# Substitutions in a minibinder for a RelE/StbE family toxin

Our target is an addiction module toxin of the RelE/StbE family.

Target sequence: MKYKVIIRQKAEKQLNKLDDSMKLKIMRYIKQNLNNTDNPKKFGKALRYNLKGFWRYRVENYRIIAKIEKDKLVILIVQIDKRDKIYI

Starting binder: ENYTLTPEQRREFLEVLRALGISPDDIDIRTVFDPGEDPEDDIVLVSVFNRRTGERFTVLLNR

All structures and binding effects here come from computation rather than measurement.

1. Our first candidate makes four substitutions in the binder: p.Asp41Ser, p.Asp42Trp, p.Arg56Gln and p.Leu60His. In a binder loop, Asp41 grazes target Arg28 and Lys31, and the Asp42 backbone hydrogen-bonds to that lysine. On the binder's third strand, Arg56 rests against target Gln9, while Leu60 pairs backbones with target Val5 and touches target Asn35. This mutant's predicted binding is diminished, so the start remains the running best. No reliable complex emerges, and we cannot single out a cause.

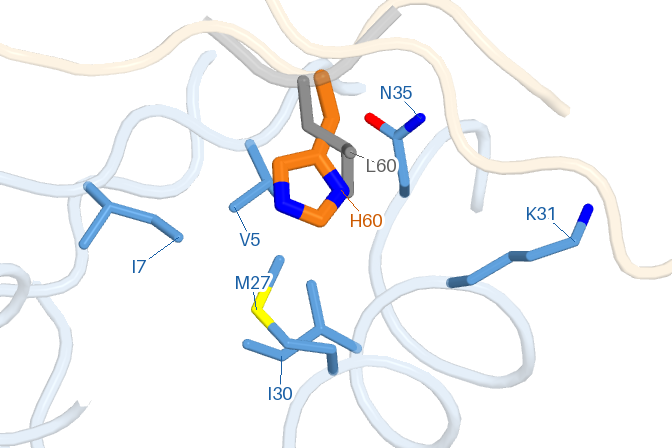
Binder p.Leu60His with target Val5, Met27 and Asn35, showing the old side chain in gray, the new in orange and target residues in blue. Dashes in these pictures mark polar contacts in a single prediction; the text goes by what most predictions agree on, which may be fewer bonds.

2. Next come p.Glu40Asp, p.Asp42Asn, p.Ser47Glu and p.Phe57Trp. The Glu40 and Asp42 backbones hydrogen-bond to target Lys31, second-strand Ser47 brushes target Glu12, and third-strand Phe57 lies against target Ile6. Owing to these substitutions, the modelled complex weakens greatly, and its geometry is uncertain. Repulsion between the new Glu47 and target Glu12 is one possible contributor.

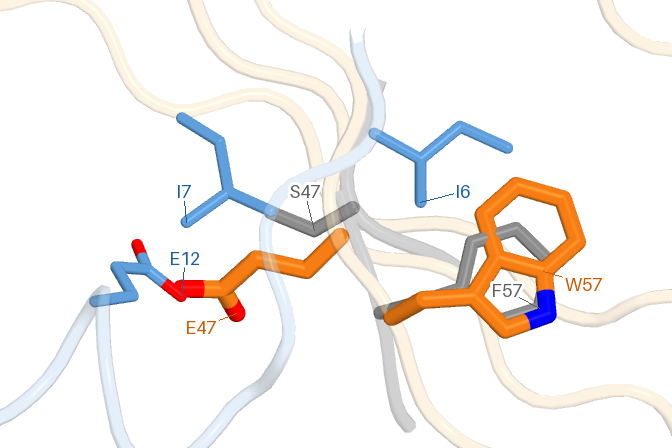
Binder p.Phe57Trp and p.Ser47Glu with target Ile6, Ile7 and Glu12.

3. Now take p.Phe57His alone, changing the ring that meets target Ile6. After this substitution, the binder is expected to show a large loss in affinity relative to the running best. It cannot be placed reliably, but histidine is plausibly too polar for this hydrophobic contact.

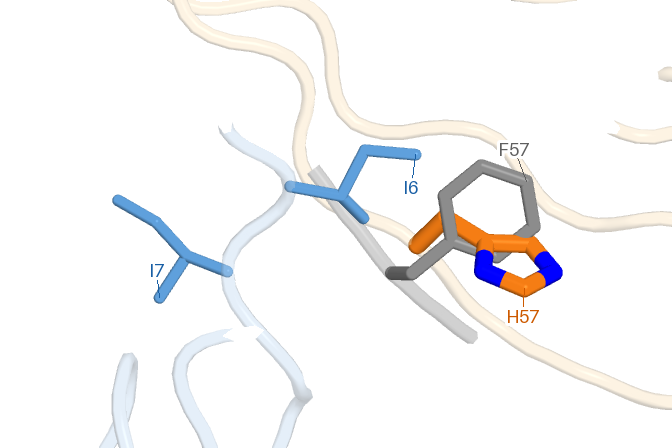
Binder p.Phe57His with target Ile6 and Ile7.

4. This candidate combines p.Leu20Gln, p.Pro39Tyr, p.Asp42Tyr and p.Phe57Leu. Leu20, on the binder's helix, shares target Ile6 with Phe57. In the loop, Pro39 has no lasting contact, and Asp42 offers its backbone to target Lys31. With these in place, the target is predicted to be engaged worse than by the running best. The new contacts are unclear. Polar glutamine beside target Ile6 may hurt, though its effect is not isolated.

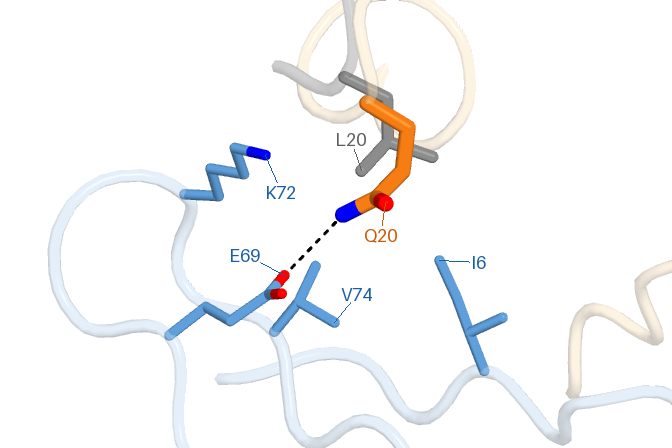
Binder p.Leu20Gln with target Ile6, Lys72 and Val74.

5. On the binder's second strand, p.Ile43Tyr replaces a residue lying against target Met27. The mutant's predicted binding is greatly enhanced, and it becomes the running best. Tyr43 reaches both Met27 and Lys31 of the target, so its broad ring probably covers more of their hydrocarbon surface. Nearby, binder Asp38 gains a salt bridge to target Arg28, and binder Glu40 trades its bond to target Lys31 for contact with that arginine.

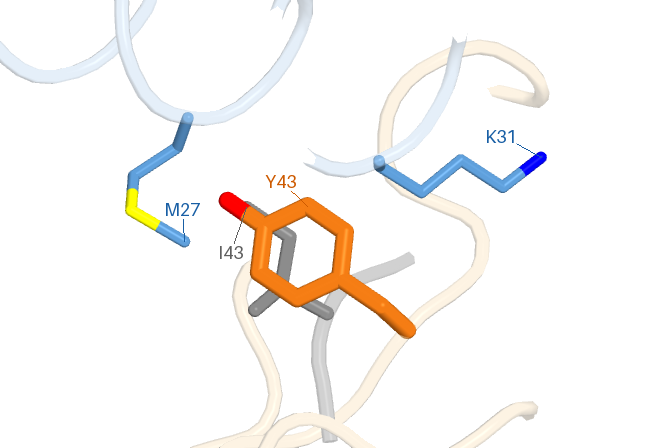
Binder p.Ile43Tyr with target Met27 and Lys31.

6. Further along that strand, p.Ser47His changes the serine that skims target Glu12. Under this substitution, the modelled complex stays about as stable as before, and serine is kept. Histidine also makes only a glancing contact, which may be why little changes.

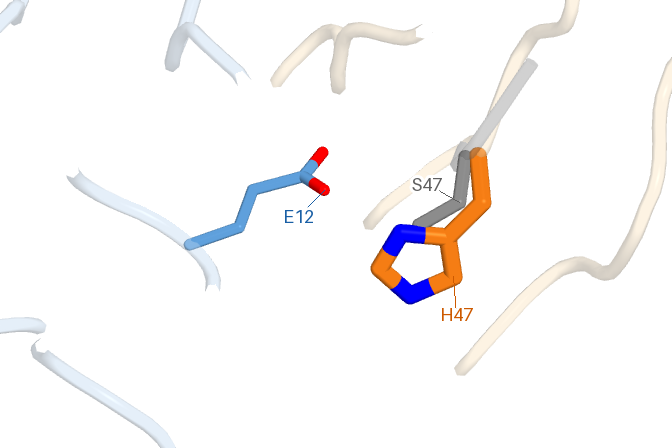
Binder p.Ser47His with target Glu12.

7. Consider p.Thr58Pro, on the third strand. Thr58 pairs backbones with target Ile7 and hydrogen-bonds to target Glu12. After this substitution, predicted affinity falls far below that of the running best, with no dependable structure. Proline lacks an amide hydrogen and restricts the backbone, so it likely disrupts the pairing between binder and target strands.

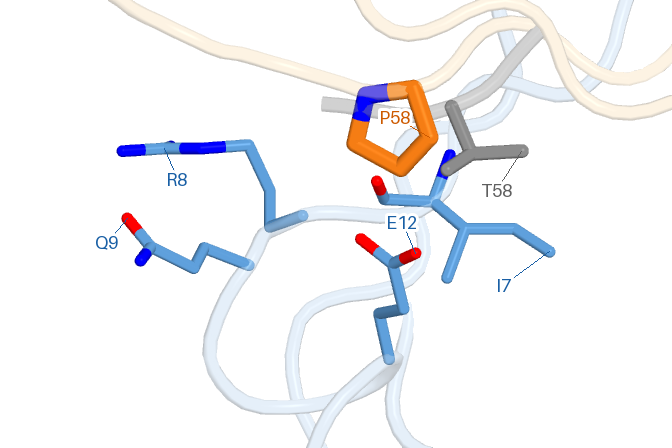
Binder p.Thr58Pro with target Ile7, Gln9 and Glu12.

8. In the binder's helix, p.Ala19Arg replaces an alanine that hardly reaches target Lys72. With arginine in place, the target is predicted to be engaged better than by the running best, so we carry it forward. Arg19 hydrogen-bonds to the backbones of target Lys2 and Leu73 and lies along target Lys4, Lys72, Leu73 and Val74. Its reach and its hydrogen-bond donors seem to outweigh the loss of binder Leu60's backbone bond to target Val5.

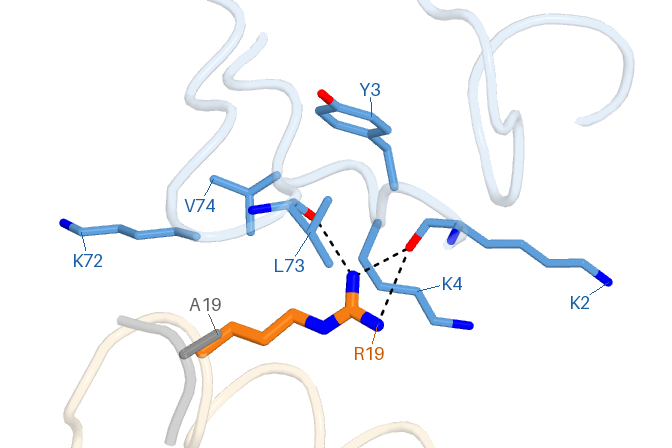
Binder p.Ala19Arg with target Lys2, Lys4, Lys72, Leu73 and Val74.

9. The next candidate is p.Leu60Glu, at a leucine now touching target Lys31 and Asn35. The mutant's computed binding is sharply diminished, and no clear arrangement emerges. Despite the nearby lysine, this site probably prefers a nonpolar side chain, since a carboxylate is costly to remove from water.

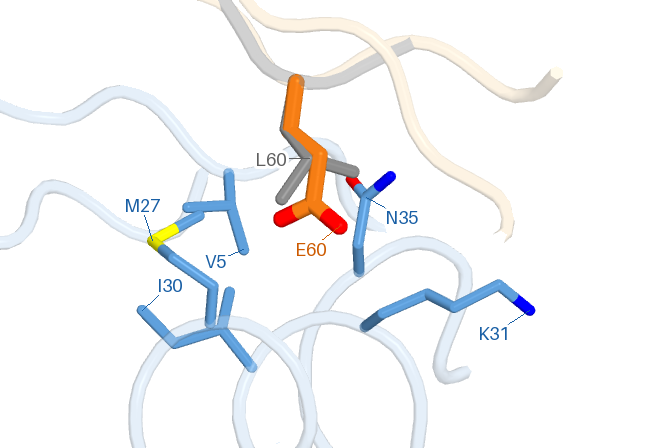
Binder p.Leu60Glu with target Val5, Met27, Ile30, Lys31 and Asn35.

10. We return to p.Ser47His, now alongside Arg19, with the serine still grazing target Glu12. The modelled complex holds about as well as before, and the running best stands. His47 remains at the fringe of that glutamate, and a new bond from binder Leu60's backbone to target Asn35 brings no evident benefit.

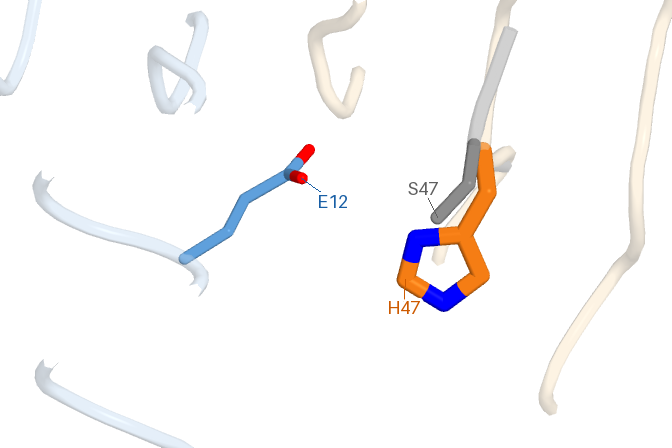
Binder p.Ser47His with target Glu12.

11. Now p.Thr58Tyr replaces the threonine bonded to target Ile7 and Glu12. After this substitution, the binder is expected to show rough parity in affinity with the running best, so threonine stays. Tyr58 keeps the backbone pairing and a hydrogen bond to target Glu12, and leans on both partners, while contacts elsewhere are gained and lost. The position apparently tolerates bulk when strand pairing survives.

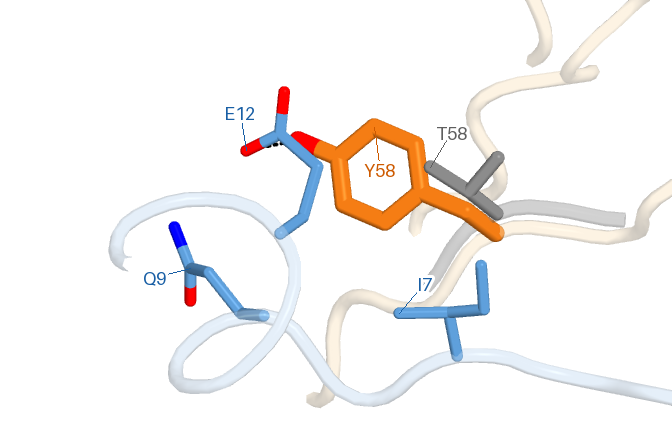
Binder p.Thr58Tyr with target Ile7, Gln9 and Glu12.

12. Here we have p.Asp38Asn, p.Ser47His, p.Leu60Phe and p.Arg63Ala. Asp38 forms a salt bridge with target Arg28, Ser47 brushes target Glu12, Leu60 touches target Lys31 and Asn35, and terminal Arg63 has no regular partner. With these in place, predicted engagement is better than by the running best, and all four go forward. Phe60 restores backbone pairing with target Val5 and nestles among target Val5, Met27, Ile30, Lys31 and Asn35. His47 now hydrogen-bonds to target Glu12, while Asn38 and Ala63 make no persistent contact. Fuller hydrophobic packing by Phe60 is an attractive explanation, but no candidate tests it alone.

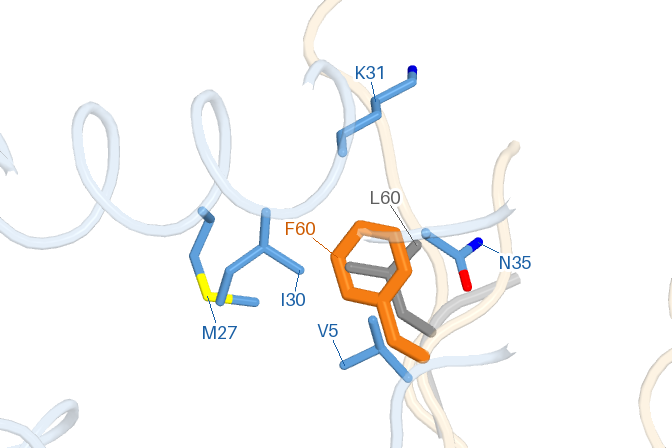
Binder p.Leu60Phe with target Val5, Met27, Ile30, Lys31 and Asn35.

13. This candidate carries p.Glu37Lys, p.Asp42Pro, p.Leu45Arg and p.Phe60Arg. Loop residues Glu37 and Asp42 contact target Leu24 and Lys31 respectively, second-strand Leu45 skims target Glu12 and Met27, and Phe60 occupies the patch around target Val5. Owing to these substitutions, the modelled complex weakens greatly. The binder shifts, with Lys37 forming a salt bridge to target Asp20, and both new arginines to target Glu12. However, Pro42 loses contact, and Arg60 gives up the pairing with target Val5 and approaches the like charge of target Lys23. The new salt bridges apparently cannot repay those costs.

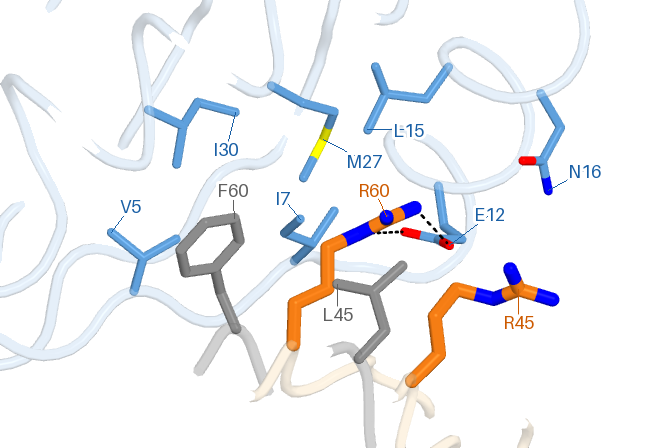
Binder p.Phe60Arg and p.Leu45Arg with target Val5, Ile7, Glu12 and Met27.

14. Next are p.Arg19Lys, p.Glu37Leu, p.Phe60Glu and p.Asn62Leu. Arg19 bonds to the backbones of target Lys2 and Leu73, Glu37 touches target Leu24, Phe60 covers the target's Val5 patch, and third-strand Asn62 meets target Lys31 and Asn35. The mutant's predicted binding is greatly diminished, with no trustworthy structure. Charge at position 60 is again a suspect, though the other substitutions may contribute.

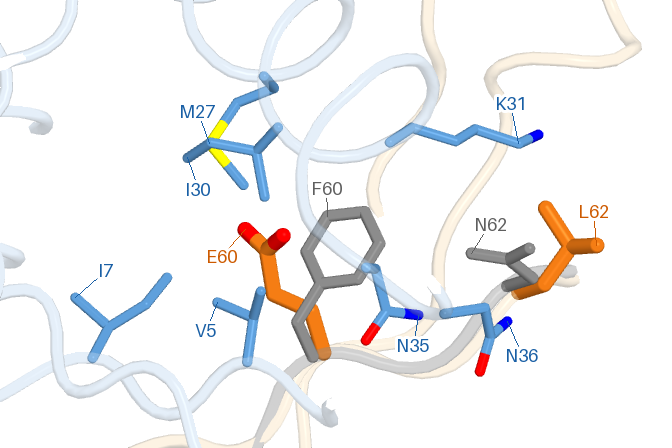
Binder p.Phe60Glu and p.Asn62Leu, laid onto the earlier design's pose, with target Val5, Met27, Lys31 and Asn35.

15. With p.Phe57Val, we revisit the ring against target Ile6. The modelled complex stays about as strong as before, and phenylalanine is retained. Val57 still meets that isoleucine, suggesting that nonpolar character matters more here than an aromatic ring.

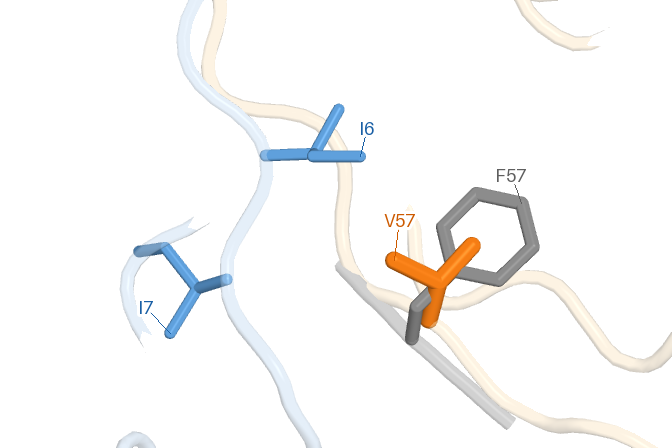
Binder p.Phe57Val with target Ile6 and Ile7.

16. Now combine p.Arg19Tyr, p.Tyr43Trp, p.Thr58Ile and p.Phe60Asp. Arg19 bonds to target Lys2 and Leu73, Tyr43 rests on target Met27, Thr58 bonds to target Ile7 and Glu12, and Phe60 sits against target Val5 and its neighbours. After these substitutions, expected affinity is far below that of the running best. The new contacts cannot be established, but an acid in the hydrophobic patch and the removal of arginine's hydrogen bonds could both matter.

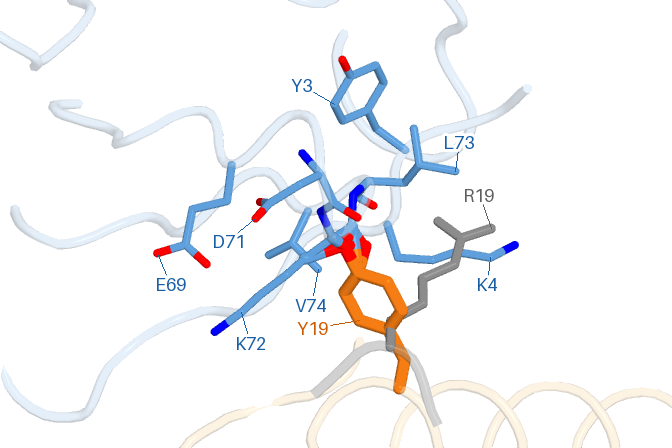
Binder p.Arg19Tyr with target Lys4, Lys72, Leu73 and Val74.

17. On its own, p.Arg19Trp replaces the arginine that bonds to target Lys2 and Leu73 and touches target Lys72 and Val74. With tryptophan in place, the target is predicted to be engaged worse than by the running best. Trp19 touches target Lys72 and Leu73 but makes neither hydrogen bond, so bulk seems unable to replace arginine's polar tip.

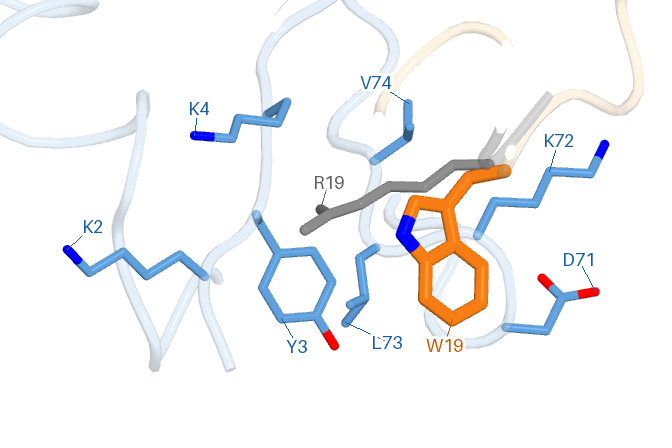
Binder p.Arg19Trp with target Lys2, Lys72, Leu73 and Val74.

18. On the third strand, p.Leu61Phe changes a residue with no consistent target contact. The mutant's predicted binding is roughly preserved, and leucine stays. Phe61 reaches target Lys4, but binder Arg19 loses both bonds to the target backbone, so gains and losses may cancel.

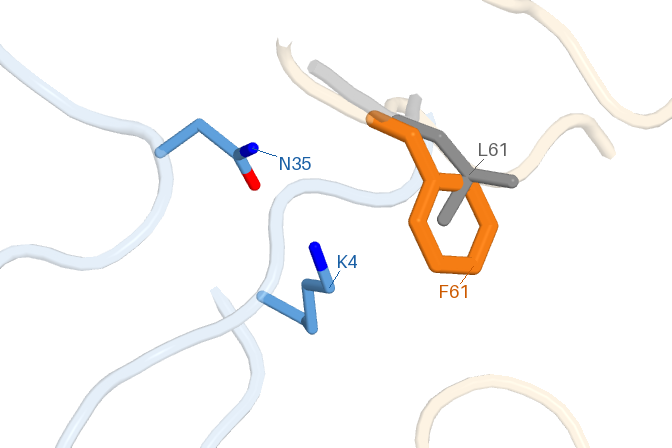
Binder p.Leu61Phe with target Lys4 and Asn35.

The best design overall is candidate 12, predicted to bind far better than the start. It carries p.Ala19Arg, p.Asp38Asn, p.Ile43Tyr, p.Ser47His, p.Leu60Phe and p.Arg63Ala.

Final binder: ENYTLTPEQRREFLEVLRRLGISPDDIDIRTVFDPGENPEDDYVLVHVFNRRTGERFTVFLNA

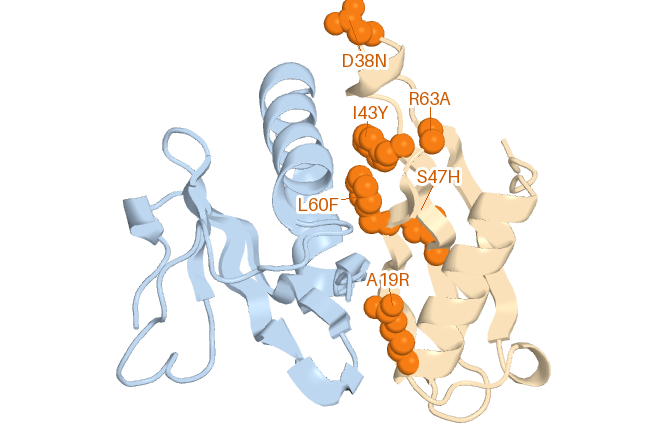
The whole final complex, with the target in pale blue, the binder in pale orange and side chains that differ from the start as orange spheres.

So what does this target want? The predictions favor a binder strand whose backbone pairs with target Ile7 and Val5 through positions 58 and 60. Threonine or tyrosine serves at 58. At 60, they favor a large nonpolar side chain, phenylalanine in the best design, facing target Val5, Met27 and Ile30. Target Ile6 is covered by nonpolar binder residues: Val16, Leu20, and phenylalanine or valine at 57.

Two choices improve predicted binding on their own: tyrosine at 43, against target Met27, and arginine at 19, reaching the backbones of target Lys2 and Leu73. Polar contacts complete the modelled interface, including binder Glu12 with target Lys4, binder Asp41 with target Arg28, and binder His47 with target Glu12, although that histidine alone makes little difference.

The predictions argue against proline at 58, charge at 60, histidine at 57, and trading the hydrogen bonds of Arg19 for aromatic bulk.